Antibody variants against an acylphosphatase

The antibody Fv covered a surface of β-strands and adjoining loops on the acylphosphatase of Candidatus Marinimicrobia, where acidic and basic side chains lay beside exposed hydrophobic ones.

Target sequence: MTDIRLRLSVQGVVQGVGFRWSTKRAADQLNLTGWVRNESDGSVTAEVEGDPGLIQSFIDELETGNRFAHVTRIDKLPVELVHDSSSFHILH

Starting Fv: VH: QVQLVQSGAEVKKPGSSVKVSCKASGGTSSSDGIGWVRQAPGQGLEWVGSVFPLMDFTNYARKFQGRVTITADKSSNIAYMELTSLRFEDTAVYYCARERVRRSPSDPASVSASLDVWGQGTTVTVSS VL: QSALTQPPSASGSPGQSVTISCTGTYNDVGKLRPVSWYQQHAGKVPKLMIFEDSKRPSGVPDRFSGSKSGNTASLTVSGLQAEDEADYYCSSLAINFVEVVFGGGTKLTVL

A model of the two together, with the target as the first chain:
């Protein structure tokens, strides 16, 4: 229905395993916008905006879609829409 | 203008459950939530969890994971917090508060939450 | 344990300024996210005094000011008045930005 935007914190073995790339690939395939970034504590942070059902598919893909990663937890926080993104970006 | 009104005081036995309600008057946006904060006698503030009713998301503090359920009825603007397997140390005043989540326009990684409107509090006493 | 450390007490005389600190731990915050400050008089509900580090809600006097540098936020109360005697809590989102963390609180006494 109406687009939403979520801030995500991804915990586990998620750095150094191509996780940011697989995250961008999943978002692009689902026509979601936002960004993903590694954090200094070993976690991955992302924001994703779009259709709620597609965001759920994106989250499911993050949990299981990278065979080198081990996601133990994804925390979520609703945030205000941005509406300004044309694609999904890896931030460094 | 926005007002939060909570249900009345409760006296409960150890091992039982309590369900506290919080009725909001006034509007909320999709990023606004209802946060639950407790304060044991003589102690500080402790976040229990939050619900974001328009997005159907609920977050819980790890300490309460498995014992707390926070829900909201969008049609009535009532949020609920249920705490199970009550212990003596769960004796506290339980507050609901409107949670405002904001992101800095200049730094998209800068996300904040604040509790700008508070309910009057609900005293829950756990005694045998 | 608590991600935000506050001194347990602070004091000042009427008309003076007092600064209360709030320091995040490296493991929980990394860099301290935007901070809110709450005032709580004995037996009363908390009141939001500062949000987004330095912004005041409508109705909060400008003698309450907030700042942040690195991993430490500060609440400064200038022109101390007797009614400023209260407990003060800082708060921010944890590193996972889902959990709301409160400092342990600072009891401000006006001498």
């Amino acid at each position: 229905m109406t687009d939403i935007r979520l801030r995500l914190s991804v915990q586990g073995v998620v750095q150094g395993v191509g996780f940011r790339w697989s995250t961008k690939r999943a978002a692009d395939q689902l026509n979601l916008t936002g960004w993903v970034r590694n954090e200094s504590d070993g976690s991955v942070t992302a924001e994703v905006e779009g259709d709620p059902g597609l965001i759920q598919s994106f989250i499911d893909e993050l949990e299981t879609g990278n065979r080198f990663a081990h996601v133990t937890r994804i925390d979520k926080l609703p945030v205000e829409l941005v509406h300004d993104s044309s694609s999904f970006h890896i931030l460094h | 203008q926005v007002q939060l009104v909570q249900s009345g005081a409760e006296v409960k036995k150890p091992g039982s459950s309590v369900k506290v309600s919080c009725k909001a008057s006034g509007g909320t946006s999709s990023s606004d939530g209802i946060g639950w904060v407790r304060q044991a006698p003589g102690q500080g503030l402790e976040w229990v969890g939050s619900v974001f009713p328009l997005m159907d998301f609920t977050n819980y503090a790890r300490k309460f994971q498995g014992r707390v359920t926070i829900t909201a009825d969008k049609s009535s603007n009532i949020a609920y917090m249920e705490l199970t397997s009550l212990r003596f140390e769960d004796t506290a005043v339980y507050y609901c508060a409107r949670e405002r989540v904001r992101r800095s326009p200049s730094d998209p990684a800068s996300v904040s939450a604040s509790l700008d409107v508070w309910g009057q509090g609900t005293t829950v006493t756990v005694s045998s | 344990q608590s991600a935000l450390t506050q001194p347990p007490s602070a004091s000042g005389s009427p008309g003076q300024s007092v600064t209360i600190s709030c320091t995040g731990t490296y493991n929980d915050v990394g860099k301290l996210r935007p901070v809110s400050w709450y005032q709580q008089h004995a037996g009363k509900v908390p009141k939001l005094m500062i949000f987004e580090d330095s912004k005041r809600p409508s109705g909060v006097p400008d003698r309450f000011s907030g700042s942040k540098s690195g991993n430490t936020a500060s609440l400064t109360v200038s022109g101390l008045q007797a009614e400023d005697e209260a407990d003060y809590y800082c708060s921010s989102l944890a590193i996972n930005f889902v959990e709301v963390v409160f400092g342990g609180g600072t009891k401000l006494t006006v001498l």

All structures and changes in binding were computed, and none was checked by experiment. Antibody residues are labelled heavy or light and numbered sequentially along each chain. Each candidate was built from, and compared with, the best design so far, called the parent.

1. Here light Ile95→Arg/Val98→Ala raised predicted binding. In CDR-L3, isoleucine had only rested against target Asp41, whereas arginine added a salt bridge, and the smaller alanine still met target Asp75. Neither mutation could be credited alone, and both were carried forward.

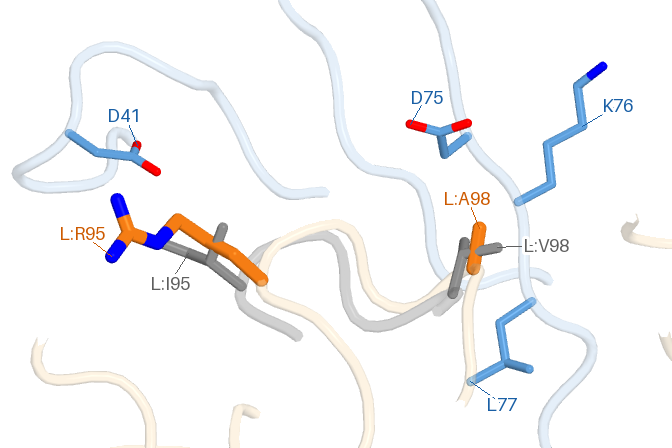
Light Ile95→Arg/Val98→Ala near target Asp41 and Asp75, with old side chains gray, new ones orange and target residues blue. Here and below, any dashes link polar atoms that lie close in one sampled model; a bond that most other predictions lack is treated as absent in the text.

2. Heavy Ala109→Leu was worth a look, because it improved modelled binding. In the parent, this CDR-H3 alanine only grazed target Arg7 and Arg37. Leucine made a backbone hydrogen bond to target Arg7 and reached target Trp35, whose ring probably suited a larger hydrophobic partner. This candidate became the parent.

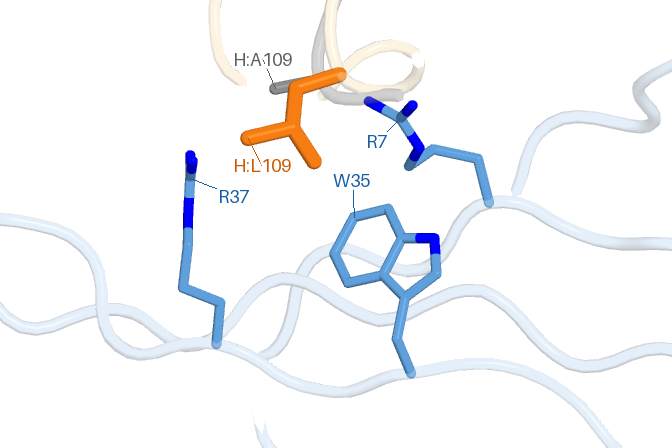
Heavy Ala109→Leu beside target Arg7, Trp35 and Arg37.

3. With heavy Pro108→Asn/Val111→Glu in place, predicted binding was far worse than the parent's. Heavy position 108 stayed peripheral, while the glutamate added a salt bridge to target Arg7. However, the antibody shifted, and heavy Leu109 lost its hold on target Arg7 and Trp35. Removing proline or adding charge may have reshaped CDR-H3.

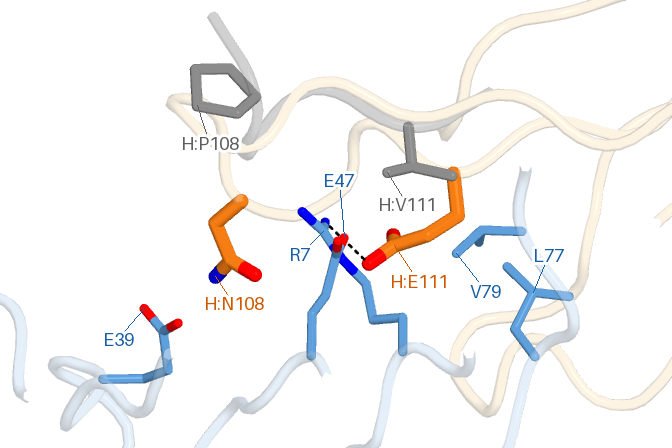
Heavy Pro108→Asn/Val111→Glu near target Arg7, Glu39 and Leu77.

4. Here heavy Arg103→Asn sharply lowered computed binding. Despite lying near target Arg5 and Arg7, this CDR-H3 arginine had formed a salt bridge with target Glu47 and a hydrogen bond to the backbone of target Glu80. The short, neutral asparagine made neither, which probably explained the loss.

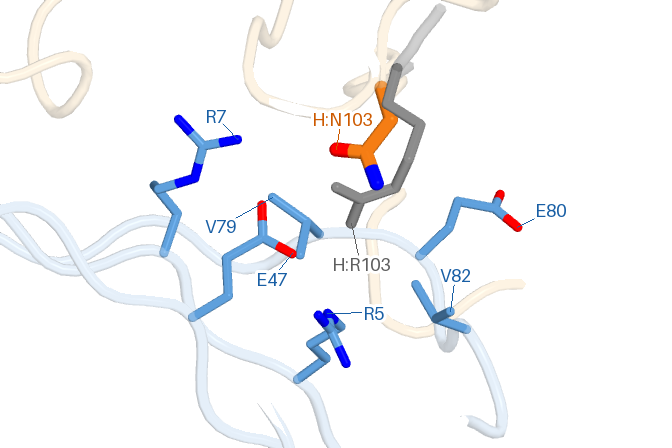
Heavy Arg103→Asn near target Glu47 and Glu80.

5. Heavy Val101→Phe/Leu109→Val deserved attention, because it greatly impaired predicted binding. Phenylalanine in CDR-H3 touched target Leu77 but lost target Val79, while heavy Val109 kept leucine's partners. The ring may have fitted poorly, though the contacts hardly explained so large a drop.

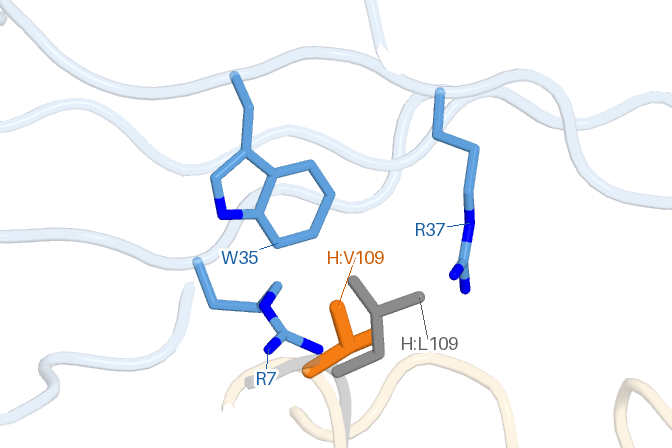
Heavy Leu109→Val beside target Arg7 and Trp35.

6. With heavy Phe57→Leu/Asn59→Phe in CDR-H2, the modelled antibody engaged the target far less well than the parent did. Leucine kept target Lys76 but gave up target Pro78, which the new phenylalanine met instead. That ring could not replace asparagine's hydrogen bond to the target Lys76 backbone, a plausible cost.

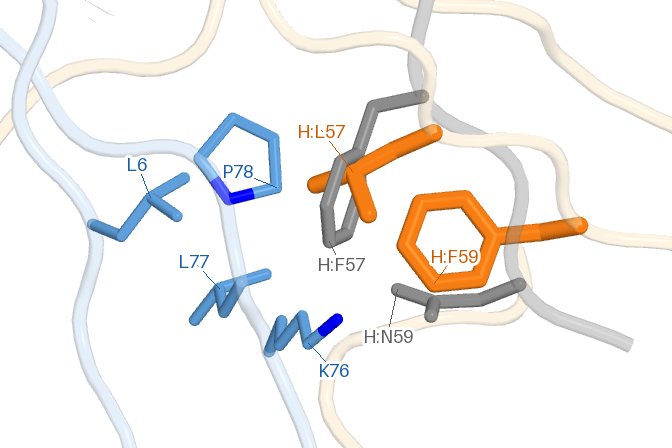
Heavy Phe57→Leu/Asn59→Phe near target Lys76 and Pro78.

7. Here heavy Phe52→Asn/Val111→Pro cut predicted binding steeply. The CDR-H2 phenylalanine had covered target Leu77 and Pro78, but asparagine reached only the latter. Heavy Pro111 preserved valine's contact with target Arg7. Lost hydrophobic cover or a constrained CDR-H3 backbone could have been responsible.

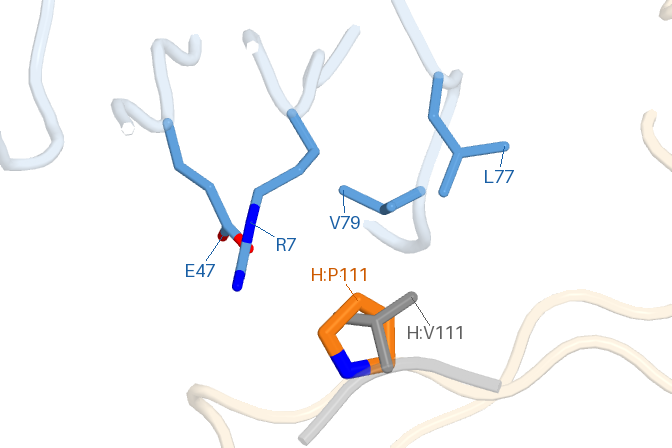
Heavy Val111→Pro near target Arg7 and Leu77.

8. Heavy Ser31→His/light Asn96→Thr merited a look, because it severely weakened computed binding. The CDR-H1 serine had lain against target Glu80, whereas histidine only brushed target Asp3. In CDR-L3, threonine lost asparagine's hydrogen bond to target Asp75, perhaps for lack of reach.

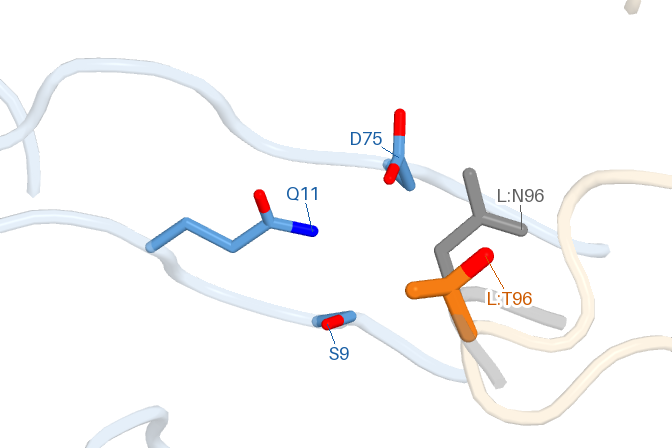
Light Asn96→Thr near target Ser9, Gln11 and Asp75.

9. With light Leu93→Met/Asn96→Ser in place, predicted binding fell far below the parent's. Methionine made fuller contact with target Leu77, but serine lost the hydrogen bond to target Asp75. This echo of the previous candidate suggested that light Asn96 mattered, although neither isolated it.

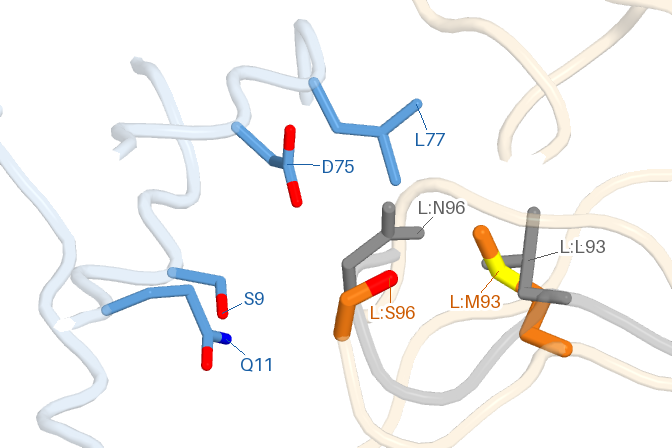
Light Leu93→Met/Asn96→Ser near target Asp75 and Leu77.

10. Here heavy Ser110→Thr/light Arg95→Tyr kept modelled binding about steady, and the parent was retained. Threonine, like serine, only skimmed target Arg7. Tyrosine gave up the salt bridge to target Asp41, suggesting that this bridge was dispensable.

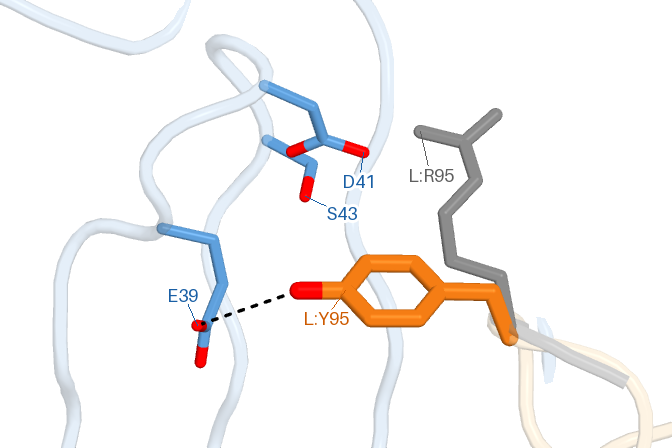
Light Arg95→Tyr near target Glu39, Asp41 and Ser43.

11. Light Arg95→Lys was worth examining, because it scarcely moved predicted binding. Lysine preserved the positive charge and the salt bridge to target Asp41, as a conservative exchange often does. The parent kept its arginine.

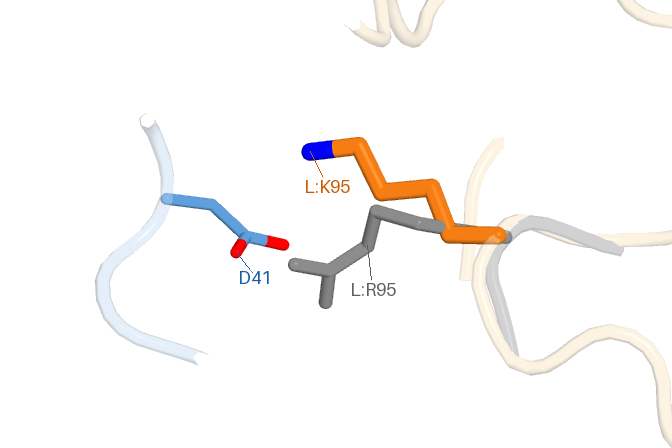
Light Arg95→Lys beside target Asp41.

12. With heavy Arg102→Tyr/light Phe97→Ile in place, computed binding was worse than the parent's. The CDR-H3 arginine had paired with target Glu80, while tyrosine found no lasting partner. Isoleucine kept target Arg7 and Leu77 and added target Leu8 and Ser9, but light Asn96 lost its hydrogen bond. The polar losses may have outweighed the extra packing.

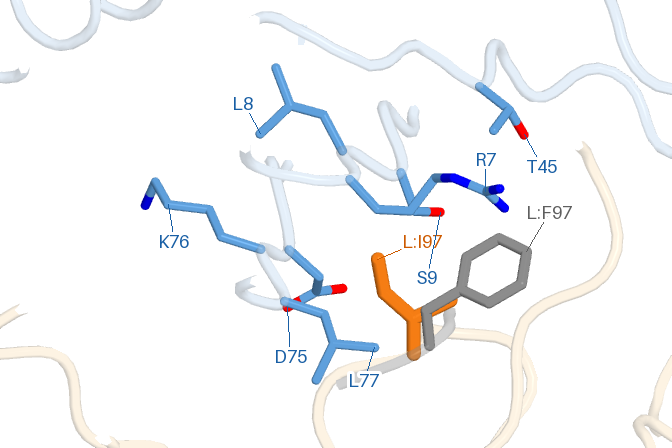
Light Phe97→Ile near target Arg7, Leu8, Ser9 and Leu77.

13. Here heavy Leu109→Asp/light Asp28→Leu lowered predicted binding. Heavy Asp109 formed a salt bridge with target Arg37 but surrendered the contact with target Trp35 and the backbone bond to target Arg7, apparently a poor trade. Light position 28, in CDR-L1, had no stable contact before or after.

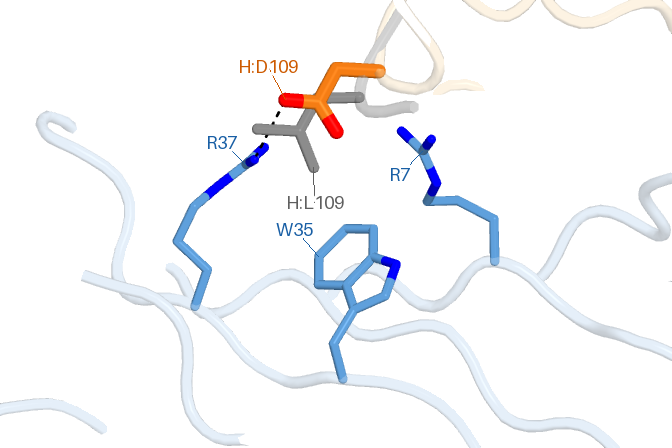
Heavy Leu109→Asp beside target Arg7, Trp35 and Arg37.

14. Heavy Phe57→Met/light Phe97→Val was of interest, because it impaired modelled binding. Both replacements kept the partners of the aromatic rings, and methionine added target Leu6. Light Arg33 came near the like-charged target Arg7, but the contacts otherwise offered little explanation.

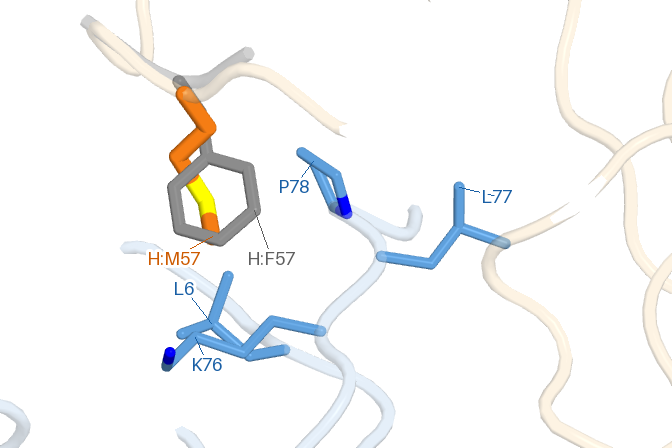
Heavy Phe57→Met near target Leu6, Lys76 and Pro78.

15. With heavy Met55→Ala/Phe57→Val in place, predicted binding was far better than the parent's. Both smaller CDR-H2 side chains still met target Pro78, although heavy position 57 let go of target Lys76. No new contact explained the gain, but reduced bulk may have let the loop settle more comfortably. Both mutations passed into the new parent.

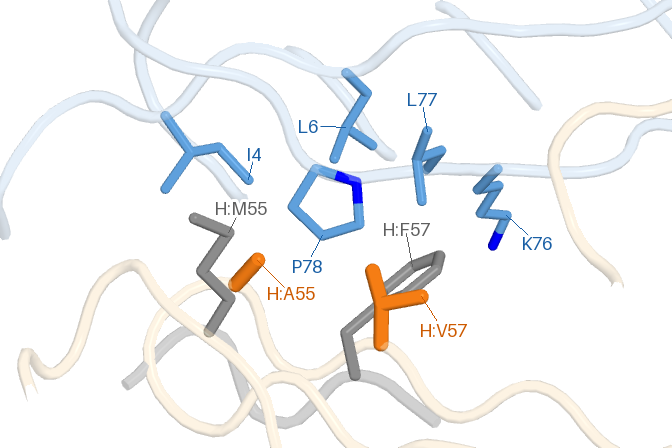
Heavy Met55→Ala/Phe57→Val near target Lys76 and Pro78.

16. Here heavy Ala55→Pro/Arg103→Asn greatly reduced computed binding. Proline added contacts with target Ile4 and Leu6, and asparagine met target Val79 and hydrogen-bonded to the target Glu80 backbone. The salt bridge to target Glu47 vanished, however, and candidate 4 made this the likelier cause.

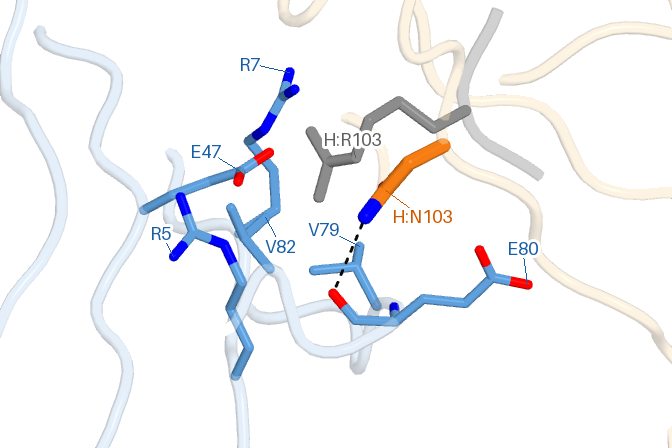
Heavy Arg103→Asn near target Glu47, Val79 and Glu80.

17. Heavy Val111→Arg/light Asp28→Gly warranted a look, because it weakened predicted binding. Where valine had rested on target Arg7, the new arginine sat near target Arg5 and Arg7 and took target Glu47 from heavy Arg103, possibly crowding the site with positive charge. Glycine removed an acid near target Glu39 and made no lasting contact.

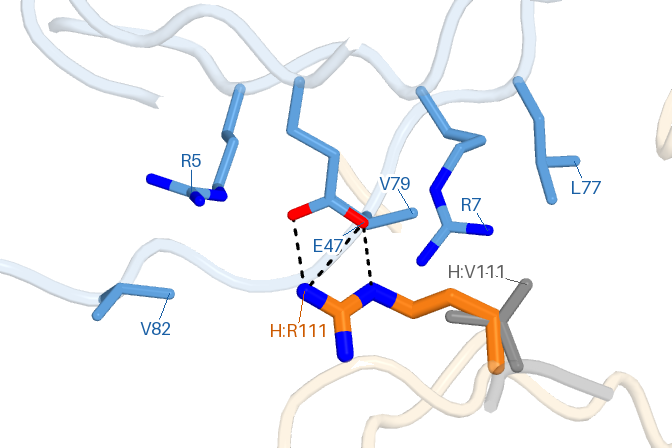
Heavy Val111→Arg near target Arg5, Arg7 and Glu47.

18. With heavy Phe52→Lys/light Asp28→Thr in place, modelled binding fell below the parent's. Threonine removed the like charge near target Glu39 and only grazed target Ser40. Lysine kept target Pro78 but lost target Leu77, as asparagine had, again suggesting that this patch preferred the ring.

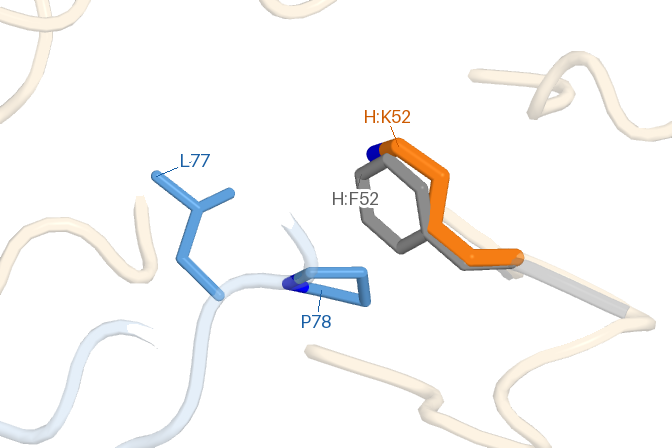
Heavy Phe52→Lys beside target Leu77 and Pro78.

Candidate 15 was the best overall, combining heavy Met55→Ala/Phe57→Val/Ala109→Leu with light Ile95→Arg/Val98→Ala. It was predicted to bind far better than the start, through a confidently modelled interface.

Final Fv: VH: QVQLVQSGAEVKKPGSSVKVSCKASGGTSSSDGIGWVRQAPGQGLEWVGSVFPLADVTNYARKFQGRVTITADKSSNIAYMELTSLRFEDTAVYYCARERVRRSPSDPLSVSASLDVWGQGTTVTVSS VL: QSALTQPPSASGSPGQSVTISCTGTYNDVGKLRPVSWYQQHAGKVPKLMIFEDSKRPSGVPDRFSGSKSGNTASLTVSGLQAEDEADYYCSSLARNFAEVVFGGGTKLTVL

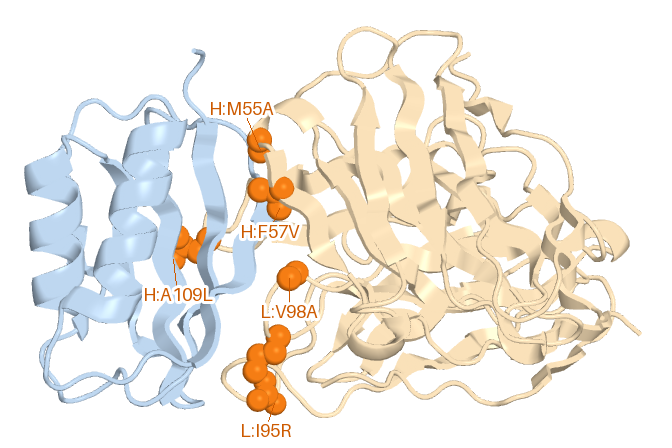
The final complex, with the target pale blue, the antibody pale orange and side chains that differ from the start as orange spheres.

For this target, the predictions favored arginine at heavy 103 to pair with target Glu47 and leucine at heavy 109 to cover target Trp35, both supported by single mutations. Paired mutations suggested that target Leu77, Pro78 and Val79 wanted hydrophobic partners of particular sizes: phenylalanine at heavy 52, valine at heavy 101, and small side chains at heavy 55 and 57 together. They also favored keeping heavy Asn59 and light Asn96 for hydrogen bonds to the target Lys76 backbone and target Asp75. Light 95 was tolerant, accepting arginine, lysine or, in a pair, tyrosine. The predictions disfavored candidates with charge at heavy 52, 109 or 111, and those that gained packing at the expense of the hydrogen bonds or the salt bridge to target Glu47.